The surface this binder covers is a mix of loops and helix, where methionine, leucine and phenylalanine side chains lie beside positively charged lysines and an arginine. It belongs to a YbaK/aminoacyl-tRNA synthetase-associated domain-containing protein from Actinomycetota.

Target sequence, possibly a single domain: MRAPHEITQPLPSPADAVFDNALGVVQNTKNLQILAVHTQGRKLVALEKAKMSNPKIYVVGVDDAEGKGQLHVVVGSDPRTRKALMDGKFNKTAAEKYVAAVEAAASGSAPAPSTPVANHYMQKKNQIPWEDANVEPEIDLGFSWLGLVAHMH

Starting minibinder, 69 residues: PPSLSPEEIEFDLNGMRVLFDEYGIKDEKVRQEKLDRYGAAVEAGETERFRKEFEAFLDEQAALAAAAQ

Predicted complex (target, then binder):
Amino acid sequence: MRAPHEITQPLPSPADAVFDNALGVVQNTKNLQILAVHTQGRKLVALEKAKMSNPKIYVVGVDDAEGKGQLHVVVGSDPRTRKALMDGKFNKTAAEKYVAAVEAAASGSAPAPSTPVANHYMQKKNQIPWEDANVEPEIDLGFSWLGLVAHMH
Amino acid sequence: PPSLSPEEIEFDLNGMRVLFDEYGIKDEKVRQEKLDRYGAAVEAGETERFRKEFEAFLDEQAALAAAAQ
Repeated sequence: MRAPHEITQPLPSPADAVFDNALGVVQNTKNLQILAVHTQGRKLVALEKAKMSNPKIYVVGVDDAEGKGQLHVVVGSDPRTRKALMDGKFNKTAAEKYVAAVEAAASGSAPAPSTPVANHYMQKKNQIPWEDANVEPEIDLGFSWLGLVAHMH
Repeated sequence: PPSLSPEEIEFDLNGMRVLFDEYGIKDEKVRQEKLDRYGAAVEAGETERFRKEFEAFLDEQAALAAAAQ
């Protein structure tokens, strides 16, 4: 992942509820698409395409910390895309905006209801079952990403 | 080390224009000064130094806007 920005945000809700909000924000945002999701593993990868900047990859996980969810978000660029001057700033702004949207969903101030979805990952247009949350699925990214959220317990 | 192509330069300029709009920087003299400094940094091979300075400028603008609320 090139030019990553990482945010860790504790939230007052249980980990599964925090993950439902994290998923709901992706599902209710027009320019975000799921690349991989595992609900029991509380892991999510999303792609944001943009016209005037490089595509952004969101790697999202939620830990259980003493009965409360700890949201982990890393936003960055695929190393296979051309390097752009402001990639890091765009990725930081995207990460901050996403975390704020998850917080707003969790408080009910800007609801983003999740839609049930089977555990899967994308290869082109095909949804393929994602069985083991600890085995990185083969999605079309120029970097390994499971380690960014692998400390989920 | 690759020199930047005209297409790469225009992509960076467009990214800067998006950030000007996002941060509410509307003064055309300020906008043009930053774009000209990017161009000078490209010619000098100092775009990483320029990037750090430009990010600091944007962070200062965000802090001033927050303080005004």

Every structure here, and every gain or loss in binding, is computed rather than measured.

The binder has three helices. Helix 1 reaches from the target's Met52 loop to its Phe90, while helix 3 lies against target Leu85, Met86 and Lys89. Helix 2 adds Tyr38, which also meets target Leu85. Each step mutates the current lead, the best design so far.

## Step 1: Along helix 1

Which bin fits p.Asn14Arg + p.Gly15Ala + p.Val18Asn + p.Glu22Gly: stronger binder, weaker binder, or no change?

Prediction: Weaker binder.

Binder position 14 loses target Met52, position 18 keeps Met52 but loses Phe90, and position 22 no longer grazes Thr93. The new Ala15 does settle against target Phe90. Replacing a valine with polar asparagine beside two hydrophobic residues may be part of the cost. The starting design remains the current lead.

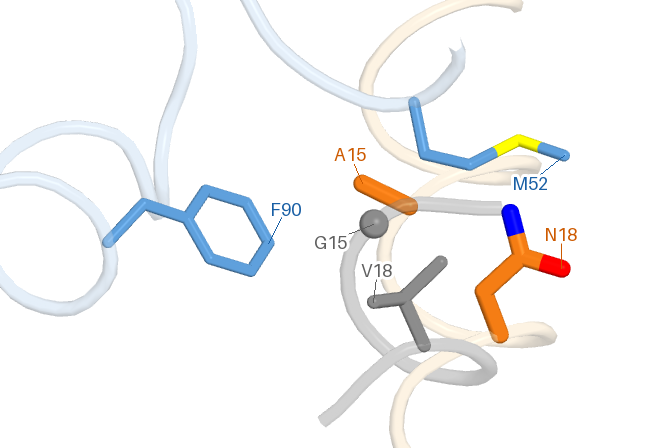
Binder mutations p.Val18Asn + p.Gly15Ala near target Met52 and Phe90, with old side chains gray, new ones orange and target residues blue. The close-ups each come from a single predicted structure, whose polar contacts are dashed; the description keeps to bonds found in a majority of the models.

## Step 2: Four hydrophobic positions

Is p.Phe11Trp + p.Val18Thr + p.Leu19Phe + p.Tyr38Asp harmful or helpful to the complex?

Prediction: Very harmful.

The variant cannot be placed reliably on the target, so its contacts are unknown. In the current lead, Phe11 rests against target Met52, Ser53, Asn54 and Ala84, and Leu19 against Met86, Lys89 and Phe90. Larger rings may crowd these sites, and a charged aspartate at binder position 38 seems a poor partner for target Leu85. The current lead stays.

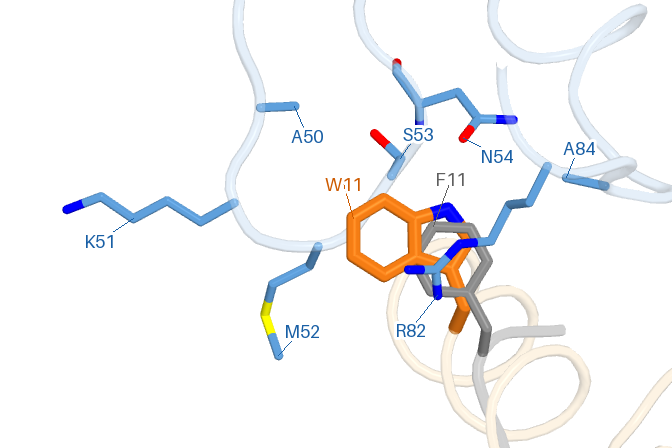
Binder mutation p.Phe11Trp with target Ala50 through Asn54, Arg82 and Ala84.

## Step 3: The phenylalanines of helix 3

What is the verdict on p.Phe50Met + p.Phe54Ser: a help, a hindrance, or neither for binding?

Prediction: A hindrance.

Binder position 50 lets go of target Leu85, though Ser54 still touches target Met86. Elsewhere, the binder's Tyr23 loses its hydrogen bond to target Lys89, and its Glu55 leaves Met86. The two rings may therefore support neighboring side chains as well as cover the target. Both are retained.

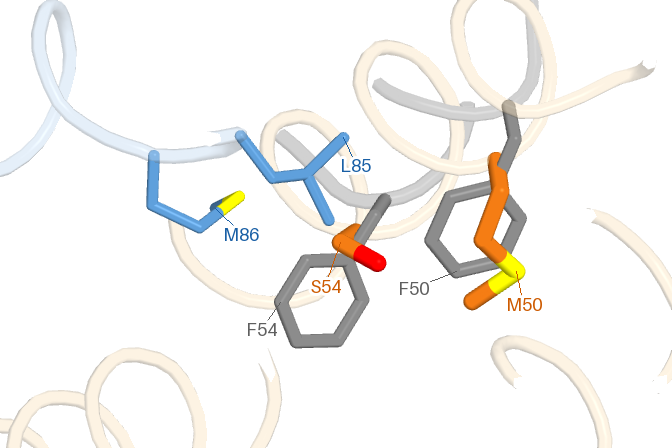
Binder mutations p.Phe54Ser + p.Phe50Met beside target Leu85 and Met86.

## Step 4: The start of helix 1

Does binding survive p.Glu7His + p.Phe11Ile + p.Asp12Glu intact?

Prediction: No, it weakens sharply.

No dependable bound arrangement emerges. In the current lead, Asp12 hydrogen-bonds to the backbone of target Leu85. Such bonds need precise geometry, which the longer glutamate could upset, but losing the binder's Phe11 ring is an equally plausible cause. The set is dropped.

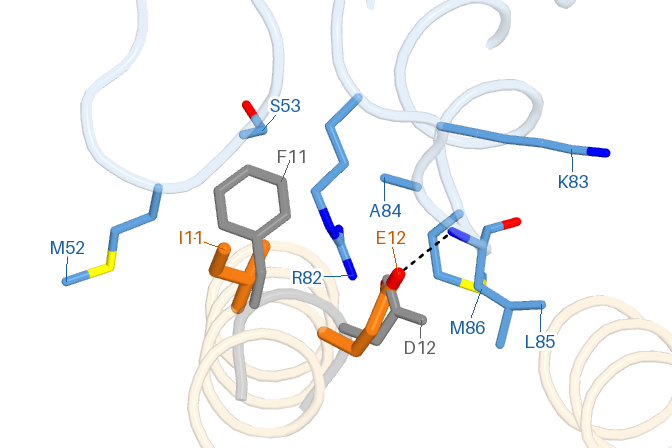
Binder mutations p.Asp12Glu + p.Phe11Ile with target Met52, Ser53 and Arg82 through Met86.

## Step 5: Glutamines and rings

What would you expect from p.Phe11Gln + p.Glu22Gln + p.Phe54Tyr + p.Glu55Phe?

Prediction: Much weaker binding, likely.

Binder Gln11 hydrogen-bonds to target Asn54 and Arg82 but gives up Met52 and Ser53. Binder positions 54 and 55 keep their partners, while Met16 gains target Met86 and Thr47 gains target Leu85. However, the binder loses both the Tyr23 hydrogen bond and the Phe50 contact. The new interactions apparently fail to repay the losses, and the current lead stands.

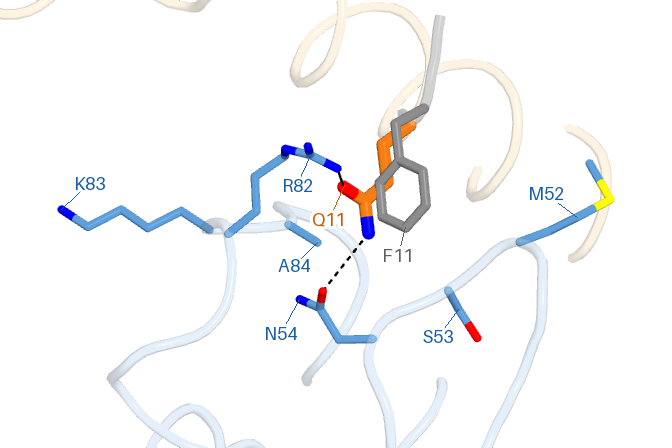
Binder mutation p.Phe11Gln among target Met52 through Asn54 and Arg82 through Ala84.

## Step 6: Positions 11, 19 and 22

Does p.Phe11Leu + p.Leu19Glu + p.Glu22Gln belong under stronger binder, weaker binder, or no change?

Prediction: Weaker binder.

Binder Leu11 reaches target Ser53 and Ala84 but misses Met52 and Asn54, suggesting that it is too small to span the site. Binder Glu19 puts a charge against hydrophobic target Met86 and Phe90, and loses contact with Lys89 instead of pairing with it. Nothing carries forward.

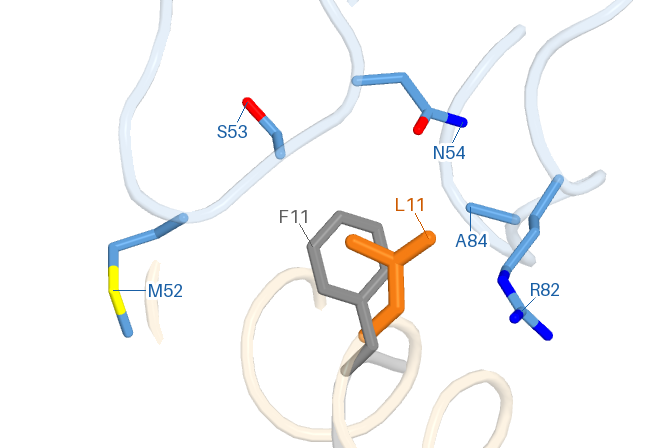
Binder mutation p.Phe11Leu with target Met52, Ser53, Asn54, Arg82 and Ala84.

## Step 7: Across all three helices

Does p.Tyr23Phe + p.Tyr38His + p.Phe54Arg + p.Glu55Asp harm or help the complex?

Prediction: It does considerable harm.

Without a trustworthy model of this complex, only the old contacts offer clues. Binder Tyr38 and Phe54 cover target Leu85 and Met86, which probably suit histidine and arginine less well. The other two mutations alter neighbors of target Lys89. No single culprit can be identified, and all four are set aside.

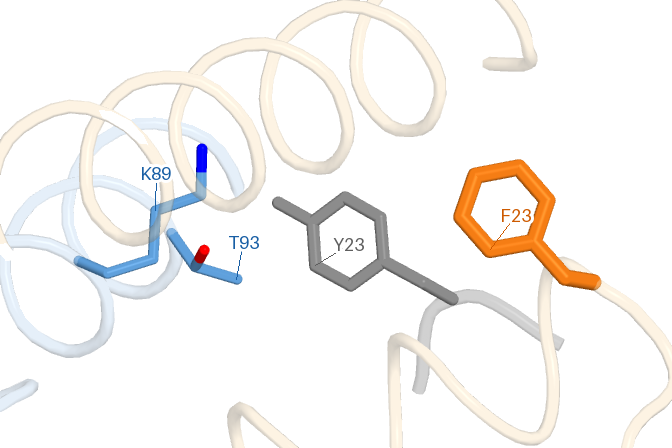
Binder mutation p.Tyr23Phe, overlaid on the current lead's pose, near target Lys89 and Thr93.

## Step 8: Three acidic residues

Is p.Glu22Ala + p.Glu55Asp + p.Asp59Asn a help, a hindrance, or neither?

Prediction: A major hindrance.

The salt bridge to target Lys89 moves from binder position 59 to Asp55, with Asn59 making a hydrogen bond instead. The shorter Asp55 lacks glutamate's packing against target Met86 and Lys89. That loss, or the removal of two negative charges near a lysine-bearing surface, could explain the drop. The current lead is unchanged.

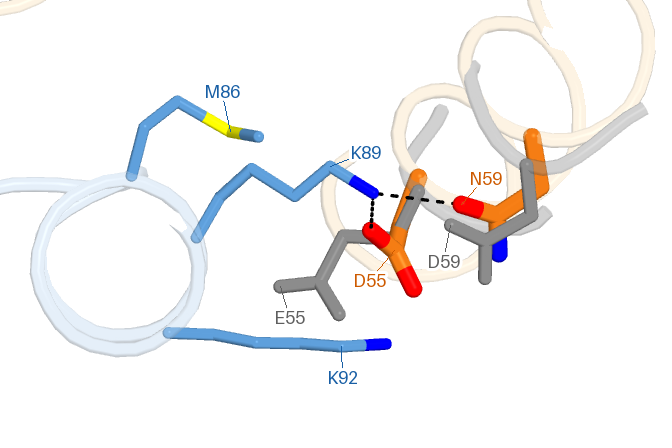
Binder mutations p.Glu55Asp + p.Asp59Asn with target Met86, Lys89 and Lys92.

## Step 9: One smaller, one larger

Does binding come through p.Phe11Ala + p.Glu22Gln + p.Tyr23Trp intact?

Prediction: No, it weakens.

Binder Ala11 makes no lasting contact with the target loops that phenylalanine bridges. Binder Trp23 still leans on target Lys89, without tyrosine's hydrogen bond. The vacated loop site is a likely contributor, and the variant is discarded.

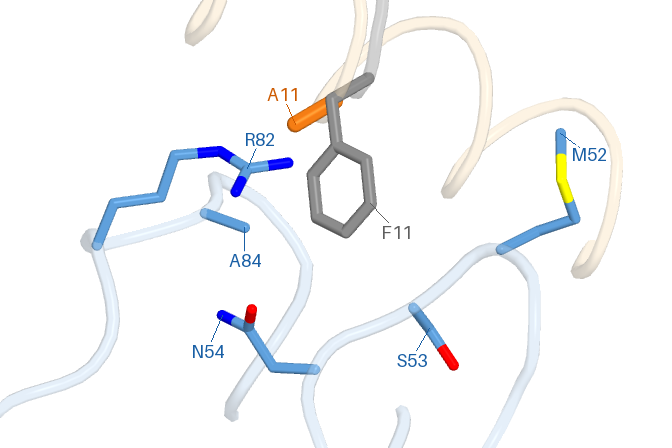
Binder mutation p.Phe11Ala facing target Met52, Ser53, Asn54, Arg82 and Ala84.

## Step 10: Two amides and an isomer

What should happen if the binder carries p.Phe11Gln + p.Leu19Ile + p.Glu22Asn?

Prediction: Weaker binding, probably.

As in step 5, binder Gln11 trades broad packing for hydrogen bonds to target Asn54 and Arg82. Binder Ile19 keeps target Met86 and Phe90 but loses Lys89, and binder Glu55 stops packing against Met86 and Lys89. Thinner coverage at both sites may be responsible. The current lead holds.

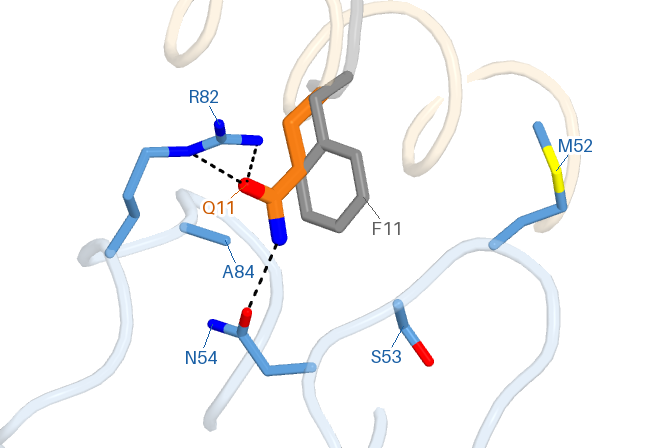
Binder mutation p.Phe11Gln beside target Met52, Ser53, Asn54, Arg82 and Ala84.

## Step 11: Positions 18 and 55

Where would you sort p.Val18Ile + p.Glu55Gln: stronger binder, weaker binder, or no change?

Prediction: A much weaker binder.

Binder Ile18 keeps valine's partners, target Met52 and Phe90. Binder Gln55, however, only brushes target Met86 and Lys89, and the salt bridge from binder Asp59 disappears. This points toward disruption around the lysine, although crowding by isoleucine cannot be excluded. Neither mutation is kept.

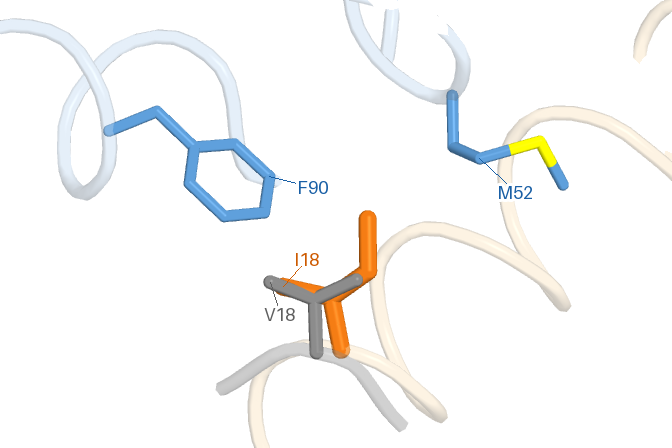
Binder mutation p.Val18Ile against target Met52 and Phe90.

## Step 12: Charge and length

Would p.Leu19Arg + p.Thr47Val + p.Arg51Lys + p.Asp59Glu be harmful or helpful?

Prediction: Very harmful.

The binder's placement becomes too uncertain to read contacts from. Its Leu19 normally sits among target Met86, Lys89 and Phe90, where arginine would face hydrophobic groups and a like charge. That is a reasonable suspect, though the helix 3 mutations could also disturb contacts with target Leu85 and Lys89. The current lead remains.

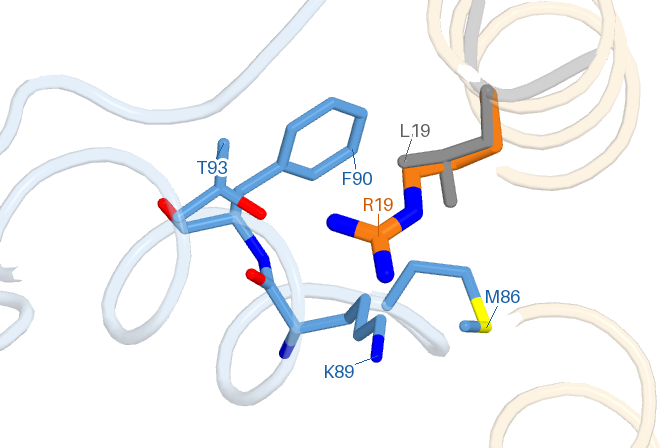
Binder mutation p.Leu19Arg, overlaid on the current lead's pose, with target Met86, Lys89, Phe90 and Thr93.

## Step 13: Two smaller side chains

How would you judge p.Phe11Leu + p.Leu58Ala: a help, a hindrance, or neither?

Prediction: A hindrance.

Binder Leu11 picks up target Arg82 but again misses Met52 and Asn54. The binder also loses the contacts of position 58 with target Lys89 and of Val18 with target Met52. A new salt bridge between binder Glu22 and target Lys97 seems insufficient compensation, and the pair is dropped.

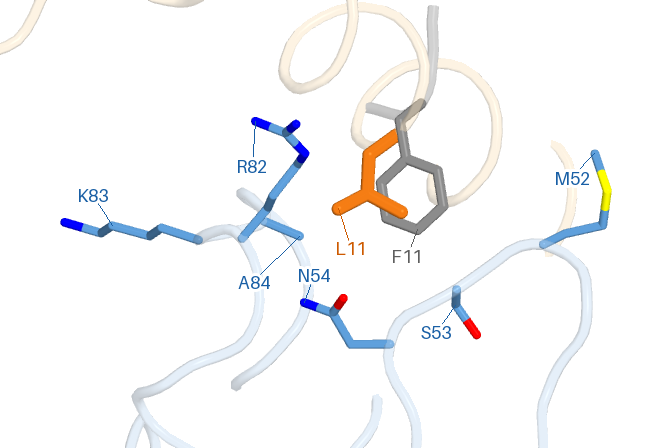
Binder mutation p.Phe11Leu among target Met52 through Asn54 and Arg82 through Ala84.

## Step 14: Near the N-terminus

Does binding survive p.Ser5Thr + p.Leu13Met intact?

Prediction: Yes, and it improves.

Neither binder position 5, in a loop, nor position 13, in helix 1, steadily touches the target before or after. The contacts do not explain the gain. This variant becomes the current lead.

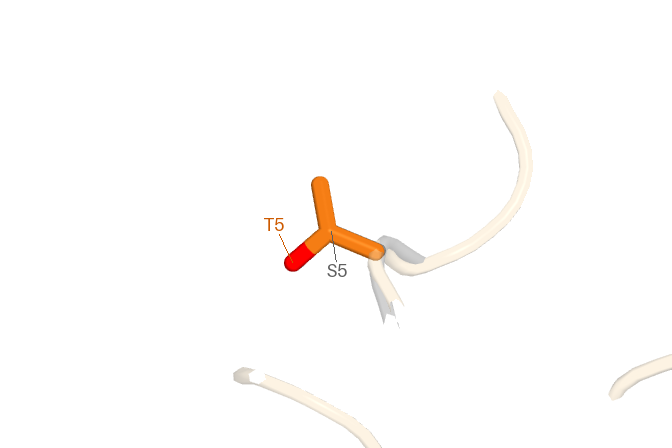
Binder mutation p.Ser5Thr, with no target residue close enough to draw.

## Step 15: Positions 3, 23 and 30

What would you expect on adding p.Ser3Pro + p.Tyr23Phe + p.Val30Glu?

Prediction: Stronger binding, probably.

Binder Phe23 loses the hydrogen bond to target Lys89 but keeps its ring against that side chain, so the hydroxyl appears dispensable here. Binder Leu58 also regains contact with the lysine. Away from the target, Pro3 might stiffen the binder's opening loop and Glu30 might suit helix 2 better than valine. The credit cannot be divided, and all three join the current lead. Since p.Tyr23Phe also appears in step 7, a losing set evidently need not rule out each of its members.

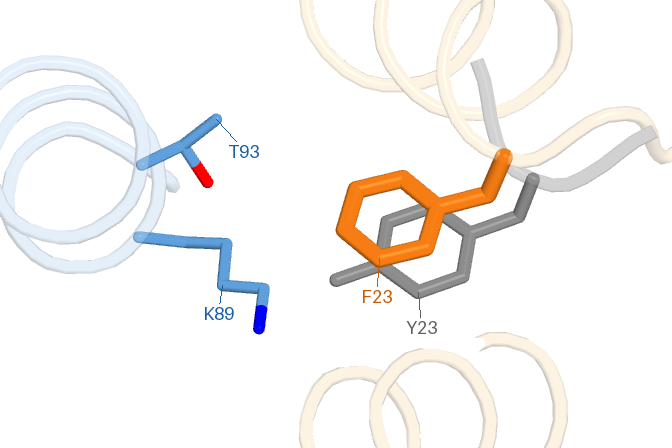
Binder mutation p.Tyr23Phe beside target Lys89 and Thr93.

## Step 16: Positions 15, 47 and 58

Which bin takes p.Gly15Leu + p.Thr47Ser + p.Leu58Tyr: stronger binder, weaker binder, or no change?

Prediction: A much weaker binder.

Binder Leu15 meets target Met86, Tyr58 spreads over target Met86, Lys89 and Phe90, and the binder's Leu4 and Glu8 reach target Lys83. Yet binder Phe11 loses target Met52 and Asn54, and binder Asn14 loses Met52 too. The added bulk may push helix 1 away from that loop. The step 15 design stays the current lead.

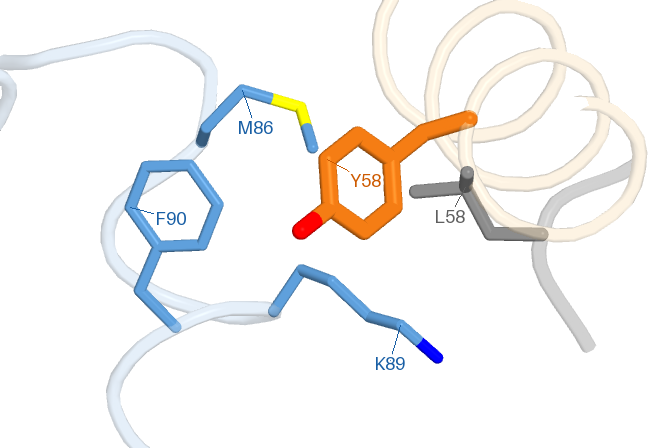
Binder mutation p.Leu58Tyr with target Met86, Lys89 and Phe90.

## Step 17: Around the scaffold

Is p.Phe20Met + p.Ile25Val + p.Gly39Val + p.Gln61His harmful or helpful to the complex?

Prediction: Helpful.

These binder positions, spread over all three helices and a loop, have no stable target contact in either version. Binder Met16 does recover the contact with target Leu85 seen in the starting design, so altered internal packing may be helping indirectly. All four mutations are carried forward.

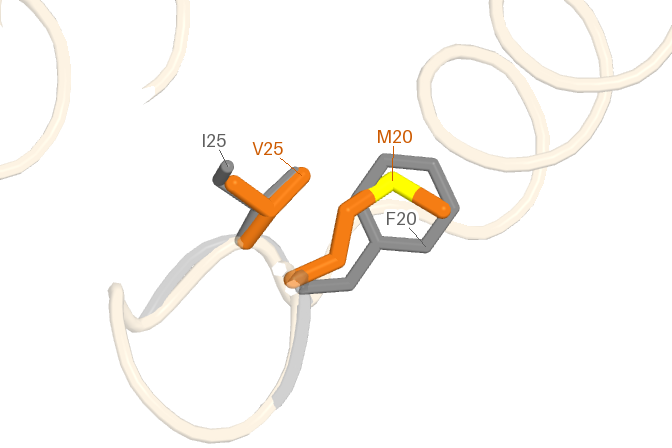
Binder mutations p.Phe20Met + p.Ile25Val, with no target residue near enough to show.

## What the target asks of a binder

The best design overall combines steps 14, 15 and 17, and is predicted to be far better than the start.

Final sequence: PPPLTPEEIEFDMNGMRVLMDEFGVKDEKERQEKLDRYVAAVEAGETERFRKEFEAFLDEHAALAAAAQ

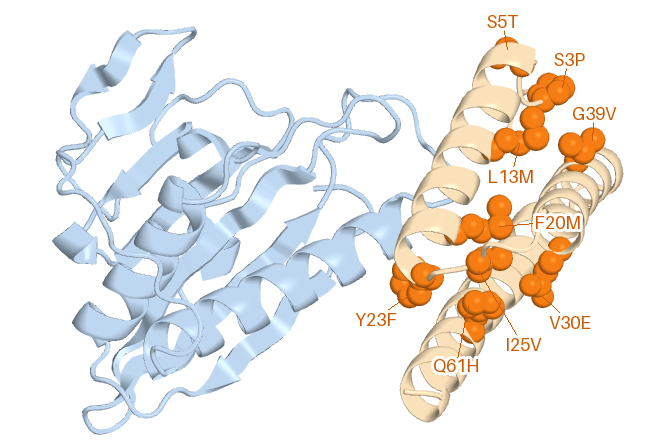
The final complex, with the target pale blue, the binder pale orange and side chains that differ from the start as orange spheres.

The predictions favor preserving the central interface while adjusting the scaffold around it. Because every step changes several residues, preferences at individual positions are inferences.

On helix 1, the favored binder has the Phe11 ring spanning target Met52 through Asn54 and Ala84, and the short Asp12 bonding to the backbone of target Leu85. It keeps Gly15 small, with hydrophobic Val18 and Leu19 covering target Met52, Met86 and Phe90. Binder Met16, Tyr38, Phe50 and Arg51 give target Leu85 a largely hydrophobic surround, while binder Phe54 covers target Met86.

Around target Lys89, the models favor a ring at binder position 23, where phenylalanine suffices, along with acidic Glu55 and Asp59. At the edges of the final model, binder Glu22 forms a salt bridge with target Lys97 and binder Glu8 rests against target Arg82.

The predictions argue against replacing binder Phe11, putting polar or charged groups in place of hydrophobic contacts, adding bulk at positions 15 and 58 together, or neutralizing the acids beside target Lys89.